# Binder edits against UPF0434 protein ENL64_01690

The target is UPF0434 protein ENL64_01690, from Chloroflexota.

Target sequence: MPVHPDLLEILVCPADKDPVEYVKEGEAEWLVCHTCGRRYPVREDIPVMLIEEGDKYRDERLIRPTS

Starting binder sequence: SLEERLERMILFRLNAFVVNAIDEMPRVVKERGADGGFEILDREYRELKSLIESKPVSEEFRRAMKRFLKAHLNDFKGHVEKLANQ

Predicted starting complex, target first:
């Protein structure tokens, strides 16, 4: 059962409070913060919204500059 | 509609639960120990569970939000334990 779409519209990066983007890479599902590059894994269709987890899978290549 | 407004209110409350648990828990555990952290999490859980169960929202939404709430309660209790053991 997928992440409830209403959650995807409202959830924010717990570190930056900016919106996150749902991204699926093969079987891995992420909520990505483009402000800091943190990625929050989705486990059993529930996002893991912990900074420590986001730090664990951080990817600086996903950081986007502000316009 | 009233249903949509209540669902959005519940969503904002759940997001605040996550953010506040992350932002506040290190200070709470430092000041009051692990038991203080557990007390706050259990209180917030009960309040949010009651809110989700009492409002006229769709059953699909209700089930999804209860799963989300319980999963994060469990994760945050683990986080409290880690903080208390540092």

All structures here, and all verdicts on whether an edit strengthens, weakens or preserves binding, are computed rather than measured.

## Trial 1: F12->M

Can F12->M, in binder helix 1, be regarded as beneficial for predicted engagement of the target?

Result: No, it is inconsequential. Neither version can be placed reliably on the target, so there are no contacts to compare. The starting binder remains the template, the best design so far, on which each edit is made and judged.

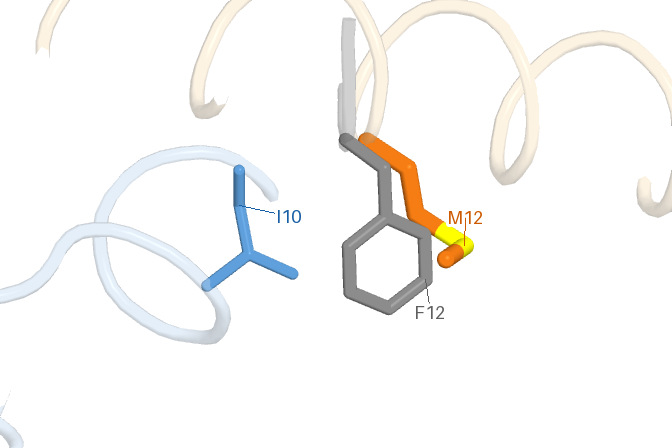
F12->M near target I10, with the old side chain gray, the new one orange and the target blue. Throughout, dashed lines are the polar contacts of just the one model drawn; the text follows the consensus of the predictions, so the two can differ.

## Trial 2: R63->K

Does R63->K, in binder helix 3, represent an improvement in modelled binding?

Result: No; it is neither better nor worse. The edit keeps the positive charge, and the binder's placement stays uncertain.

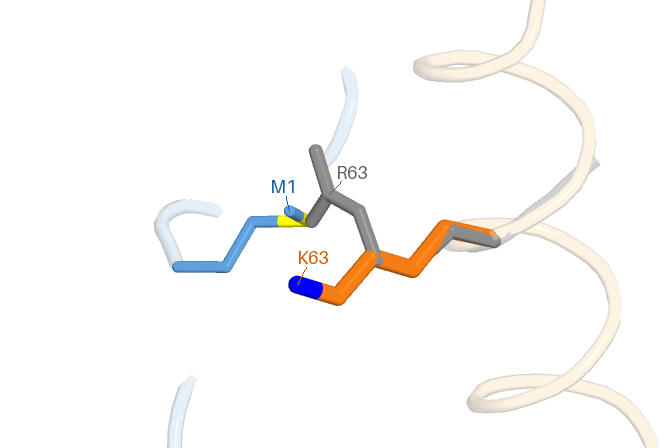
R63->K, shown with target M1.

## Trial 3: F61->Y

Is the F61->Y variant, edited in helix 3, predicted to bind more strongly or more weakly than the template?

Result: Neither, about on par with it. Adding a hydroxyl to the ring still gives no dependable model of the complex.

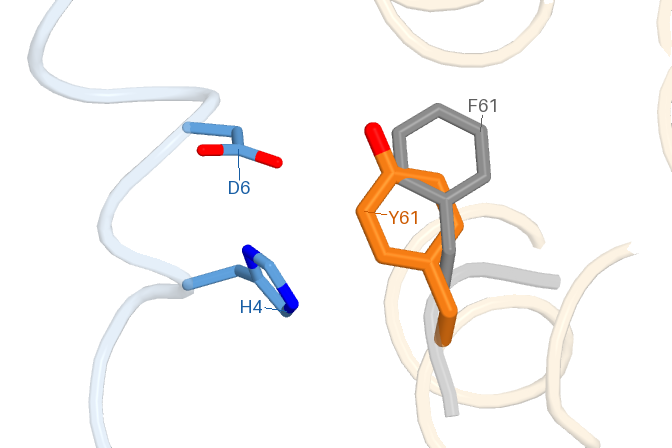
F61->Y, shown with target H4 and D6.

## Trial 4: F76->M

Can F76->M, in helix 3, be expected to benefit engagement of the target?

Result: Yes, greatly, and the variant becomes the template. The binder now takes a well-defined position, with its M76 just grazing target L50. So light a contact does not explain the gain; flexible methionine may fit where the rigid ring does not.

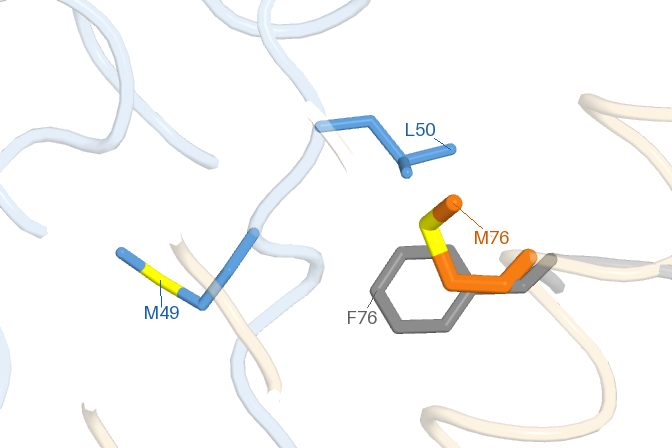
F76->M beside target M49 and L50.

## Trial 5: M65->A

Does M65->A, in helix 3, improve predicted binding?

Result: No, it is a large regression. Binder M65 rests against target H4 and L7, and with alanine the binder can no longer be placed with confidence. A lone methyl group is probably too short to fill this space.

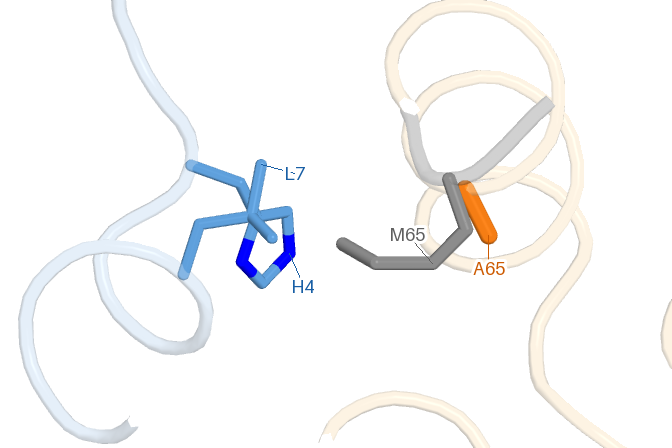
M65->A with target H4 and L7, the variant laid onto the template's pose.

## Trial 6: F68->V

Is the F68->V variant, edited in helix 3, modelled as a stronger or weaker binder than the template?

Result: Weaker. Binder F68 nestles among the hydrophobic target residues L7, L11, I46 and P47, whereas valine only brushes I46. The binder shifts, and its helix 1 trades some contacts for others, apparently without making up for the missing ring.

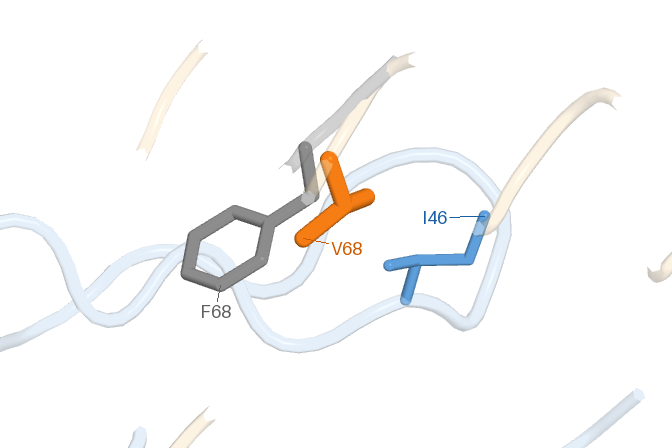
F68->V with target I46, the old binder laid onto the new pose.

## Trial 7: F61->Y

Can F61->Y be regarded as beneficial for predicted binding now that the template carries M76?

Result: No, it is highly detrimental. Binder F61 lightly contacts target H4 and D6, while tyrosine leaves the whole placement uncertain. The hydroxyl may be hard to accommodate in the docked arrangement, a cost that would be hidden in trial 3, where there is no settled arrangement to lose.

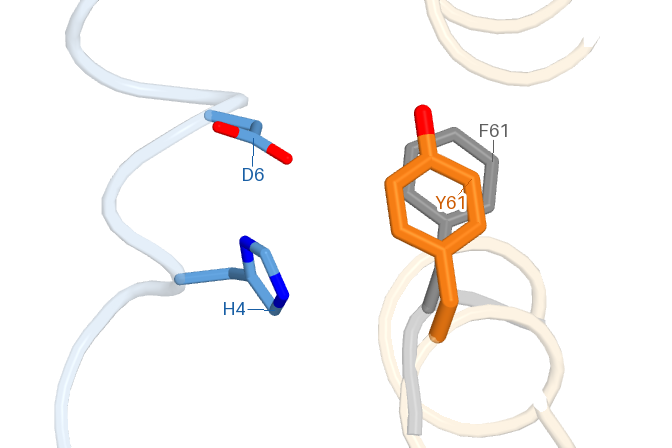
F61->Y beside target H4 and D6.

## Trial 8: N15->R

Does N15->R, in helix 1, represent an improvement in computed binding?

Result: Yes, a large improvement, and the edit joins the template. Binder N15 only skims target I10, L11 and V12. Arginine lies against I10 and V12 and hydrogen-bonds to the I10 backbone, so its long stem and polar tip probably both help. Elsewhere, binder H79 gains a hydrogen bond to target E52.

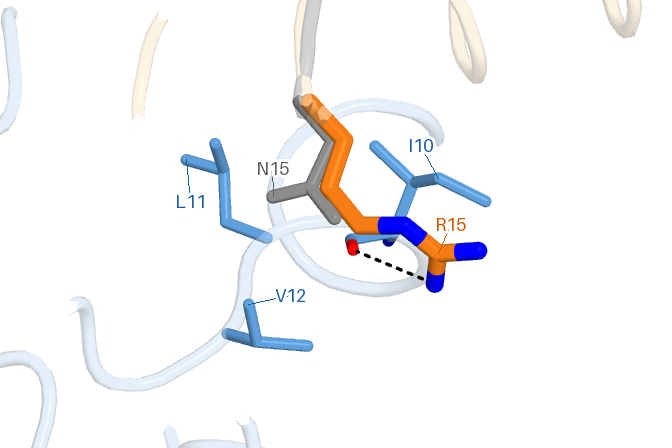
N15->R with target I10, L11 and V12.

## Trial 9: A71->S

Is the A71->S variant, edited in helix 3, expected to be a stronger or weaker binder than the template?

Result: Neither, about level with it. Both small side chains sit against target I46, and the hydroxyl finds no new partner on the target. The template keeps A71.

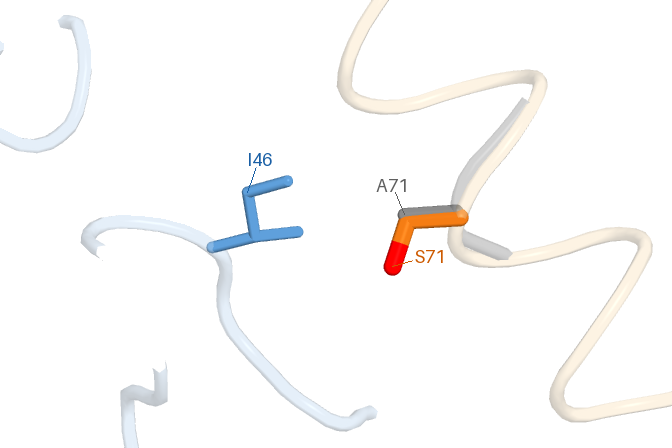
A71->S next to target I46.

## Trial 10: R67->P

Can R67->P, in helix 3, be considered beneficial for modelled engagement?

Result: No, it is detrimental. Binder R67 hydrogen-bonds to the backbone of target E44 and leans on I46; proline keeps only a faint touch on I46. Binder F68 also loses target L11 and M49, though other contacts appear. Proline lacks the backbone NH that holds a helix together, so it may distort this stretch.

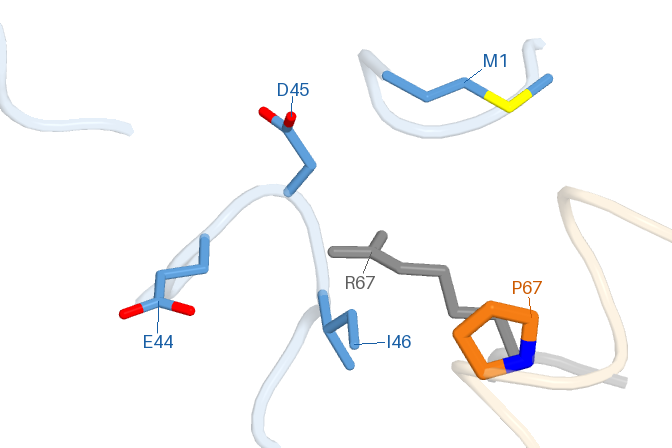
R67->P with target M1, E44, D45 and I46.

## Trial 11: I22->N

Does I22->N, in helix 1, improve predicted binding to the target?

Result: Yes, it is an improvement, and is carried forward. Like isoleucine, asparagine fits against target P14 and I51, but its amide adds hydrogen bonds to the backbone of M49 and I51, a plausible source of the gain. Binder V18 also picks up target M49.

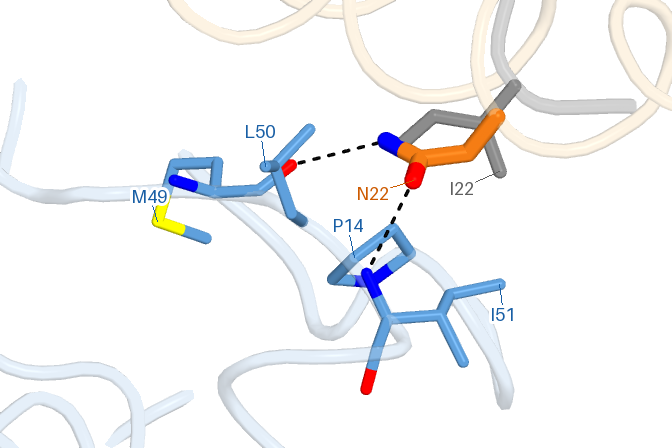
I22->N with target P14, M49, L50 and I51.

## Trial 12: N22->R

Is the N22->R variant predicted to be a stronger or weaker binder than the new template?

Result: Far weaker. Arginine still meets target I51 but gives up P14 and the backbone hydrogen bonds. Its large, charged side chain probably suits this mostly nonpolar patch poorly.

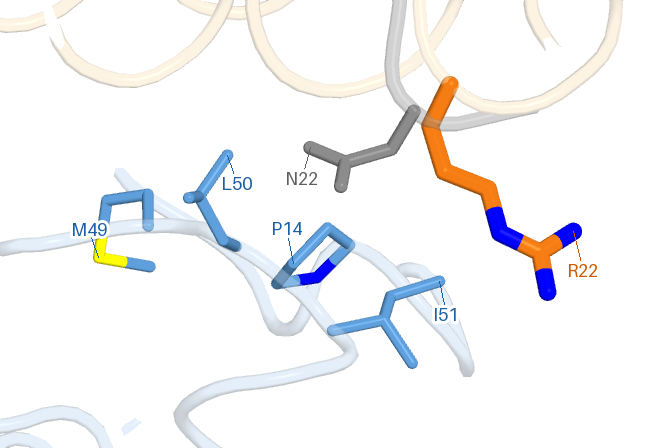
N22->R with target P14, M49, L50 and I51.

## Trial 13: R67->M

Can R67->M, in helix 3, be expected to benefit binding?

Result: No, it is inconsequential, and R67 stays. Methionine loses the hydrogen bond to target E44 and scarcely reaches I46, just as proline does. This suggests that these contacts are dispensable and that proline's cost lies in the helix backbone.

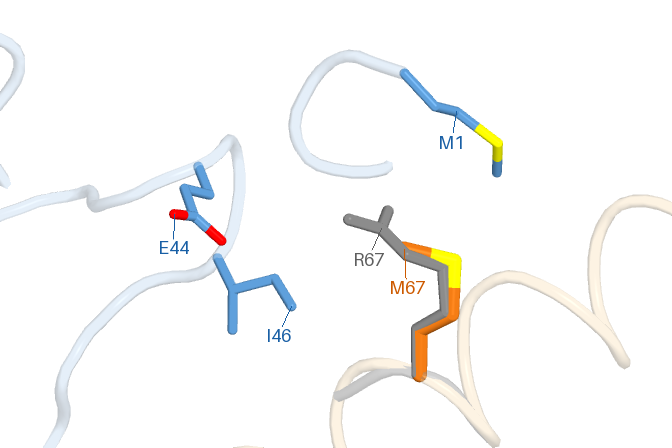
R67->M with target M1, E44 and I46.

## Trial 14: M65->L

Does M65->L, in helix 3, represent an improvement in modelled binding?

Result: No; it is neither better nor worse, so M65 stays. Leucine keeps target L7 but not H4. Binder E60 swaps its hydrogen bond to H4 for simple contact, and binder V18 leaves target M49. A medium-sized hydrophobic group against L7 seems sufficient.

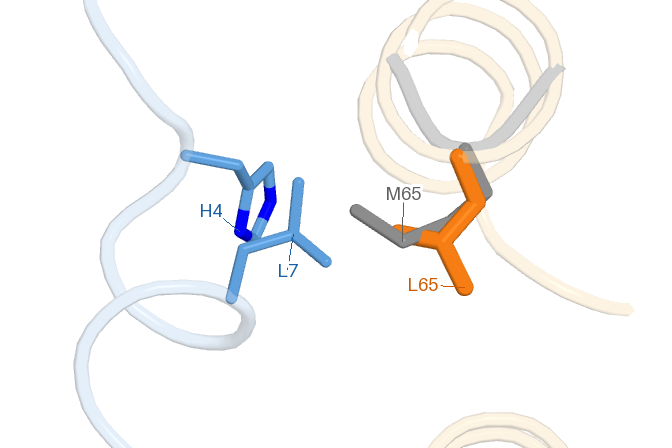
M65->L beside target H4 and L7.

## Trial 15: N22->M

Is the N22->M variant, edited in helix 1, computed to bind more strongly or more weakly than the template?

Result: Neither, about on par, and N22 stays. Methionine lies against target L50 and I51, without P14 or the backbone hydrogen bonds, while binder M76 loses L50. Nonpolar packing can apparently substitute for those bonds, so their loss alone is unlikely to explain the arginine result.

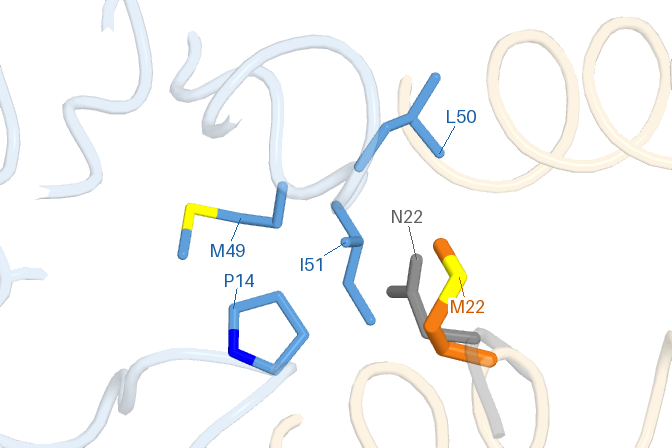
N22->M with target P14, M49, L50 and I51.

## Trial 16: H79->W

Can H79->W, in helix 3, be regarded as beneficial for predicted engagement?

Result: No, it makes little difference, and H79 stays. Both rings contact target L50 and hydrogen-bond to E52. Tryptophan also spreads over I51 and E52, but the extra coverage brings no evident reward.

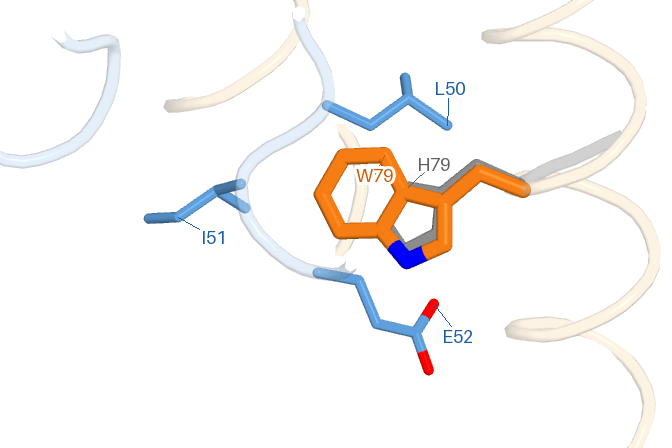
H79->W with target L50, I51 and E52.

## Trial 17: L11->F

Does L11->F, in binder helix 1, improve computed binding?

Result: No, it is a large regression. Leucine sits against target D6 and I10, and phenylalanine adds L7. However, binder E60 loses its hydrogen bond to target H4, and binder F68 parts from target L11. The bulkier ring may wedge the neighbouring surfaces apart.

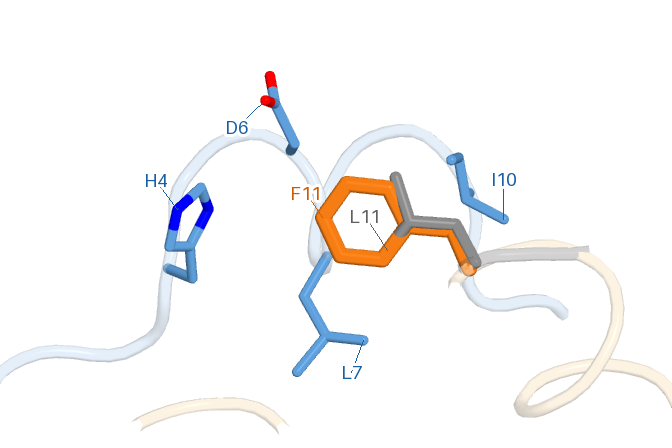
Binder L11->F with target H4, D6, L7 and I10.

## Trial 18: M65->W

Is the M65->W variant, edited in helix 3, predicted to be a stronger or weaker binder than the template?

Result: Much weaker. Tryptophan still contacts target H4 and L7, but binder E60 loses its hydrogen bond to H4, binder A64 loses H4 too, and binder F68 loses target L11. Taken with alanine and leucine, this points to a space that suits a medium-sized side chain.

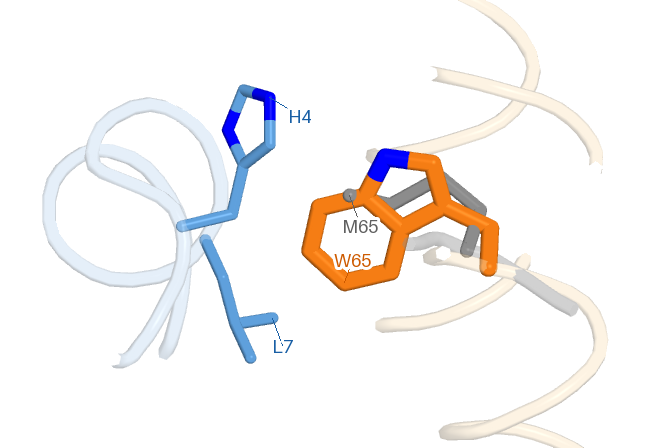
M65->W beside target H4 and L7.

## The final design

The best design is the trial 11 variant, carrying F76->M, N15->R and I22->N. It is predicted to bind far better than the start, with a confidently modelled interface.

Final sequence: SLEERLERMILFRLRAFVVNANDEMPRVVKERGADGGFEILDREYRELKSLIESKPVSEEFRRAMKRFLKAHLNDMKGHVEKLANQ

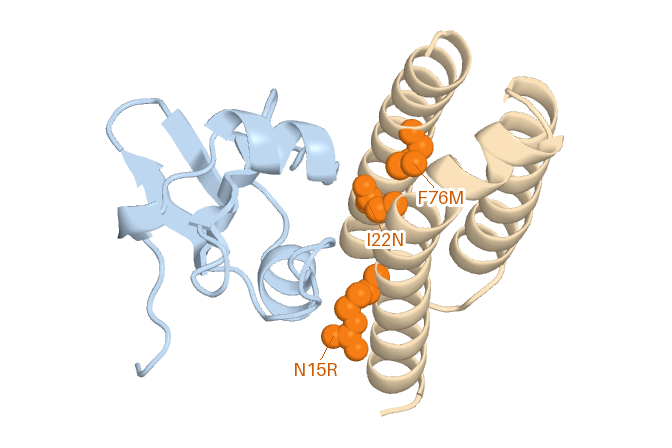
The final complex, with the target pale blue, the binder pale orange and the side chains that differ from the start as orange spheres.

## What does this target want from a binder?

The predictions favor hydrophobic packing from binder helices 1 and 3, supported by hydrogen bonds to the target's backbone. On helix 3, they favor phenylalanine over valine at 68, against target L7, L11, I46, P47 and M49; methionine or leucine at 65, against target L7; and methionine over phenylalanine at 76, beside target L50.

On helix 1, they favor arginine at 15, reaching the backbone of target I10; leucine at 11; and uncharged asparagine or methionine at 22, beside target I51. Binder positions 67, 71 and 79 have some latitude, accepting methionine, serine and tryptophan respectively.

They disfavor extra bulk at binder positions 11 and 65, small side chains at 65 and 68, arginine at 22, tyrosine at 61 and proline at 67. A side chain that touches more of the target is not necessarily favored, especially when its neighbours lose contacts in return.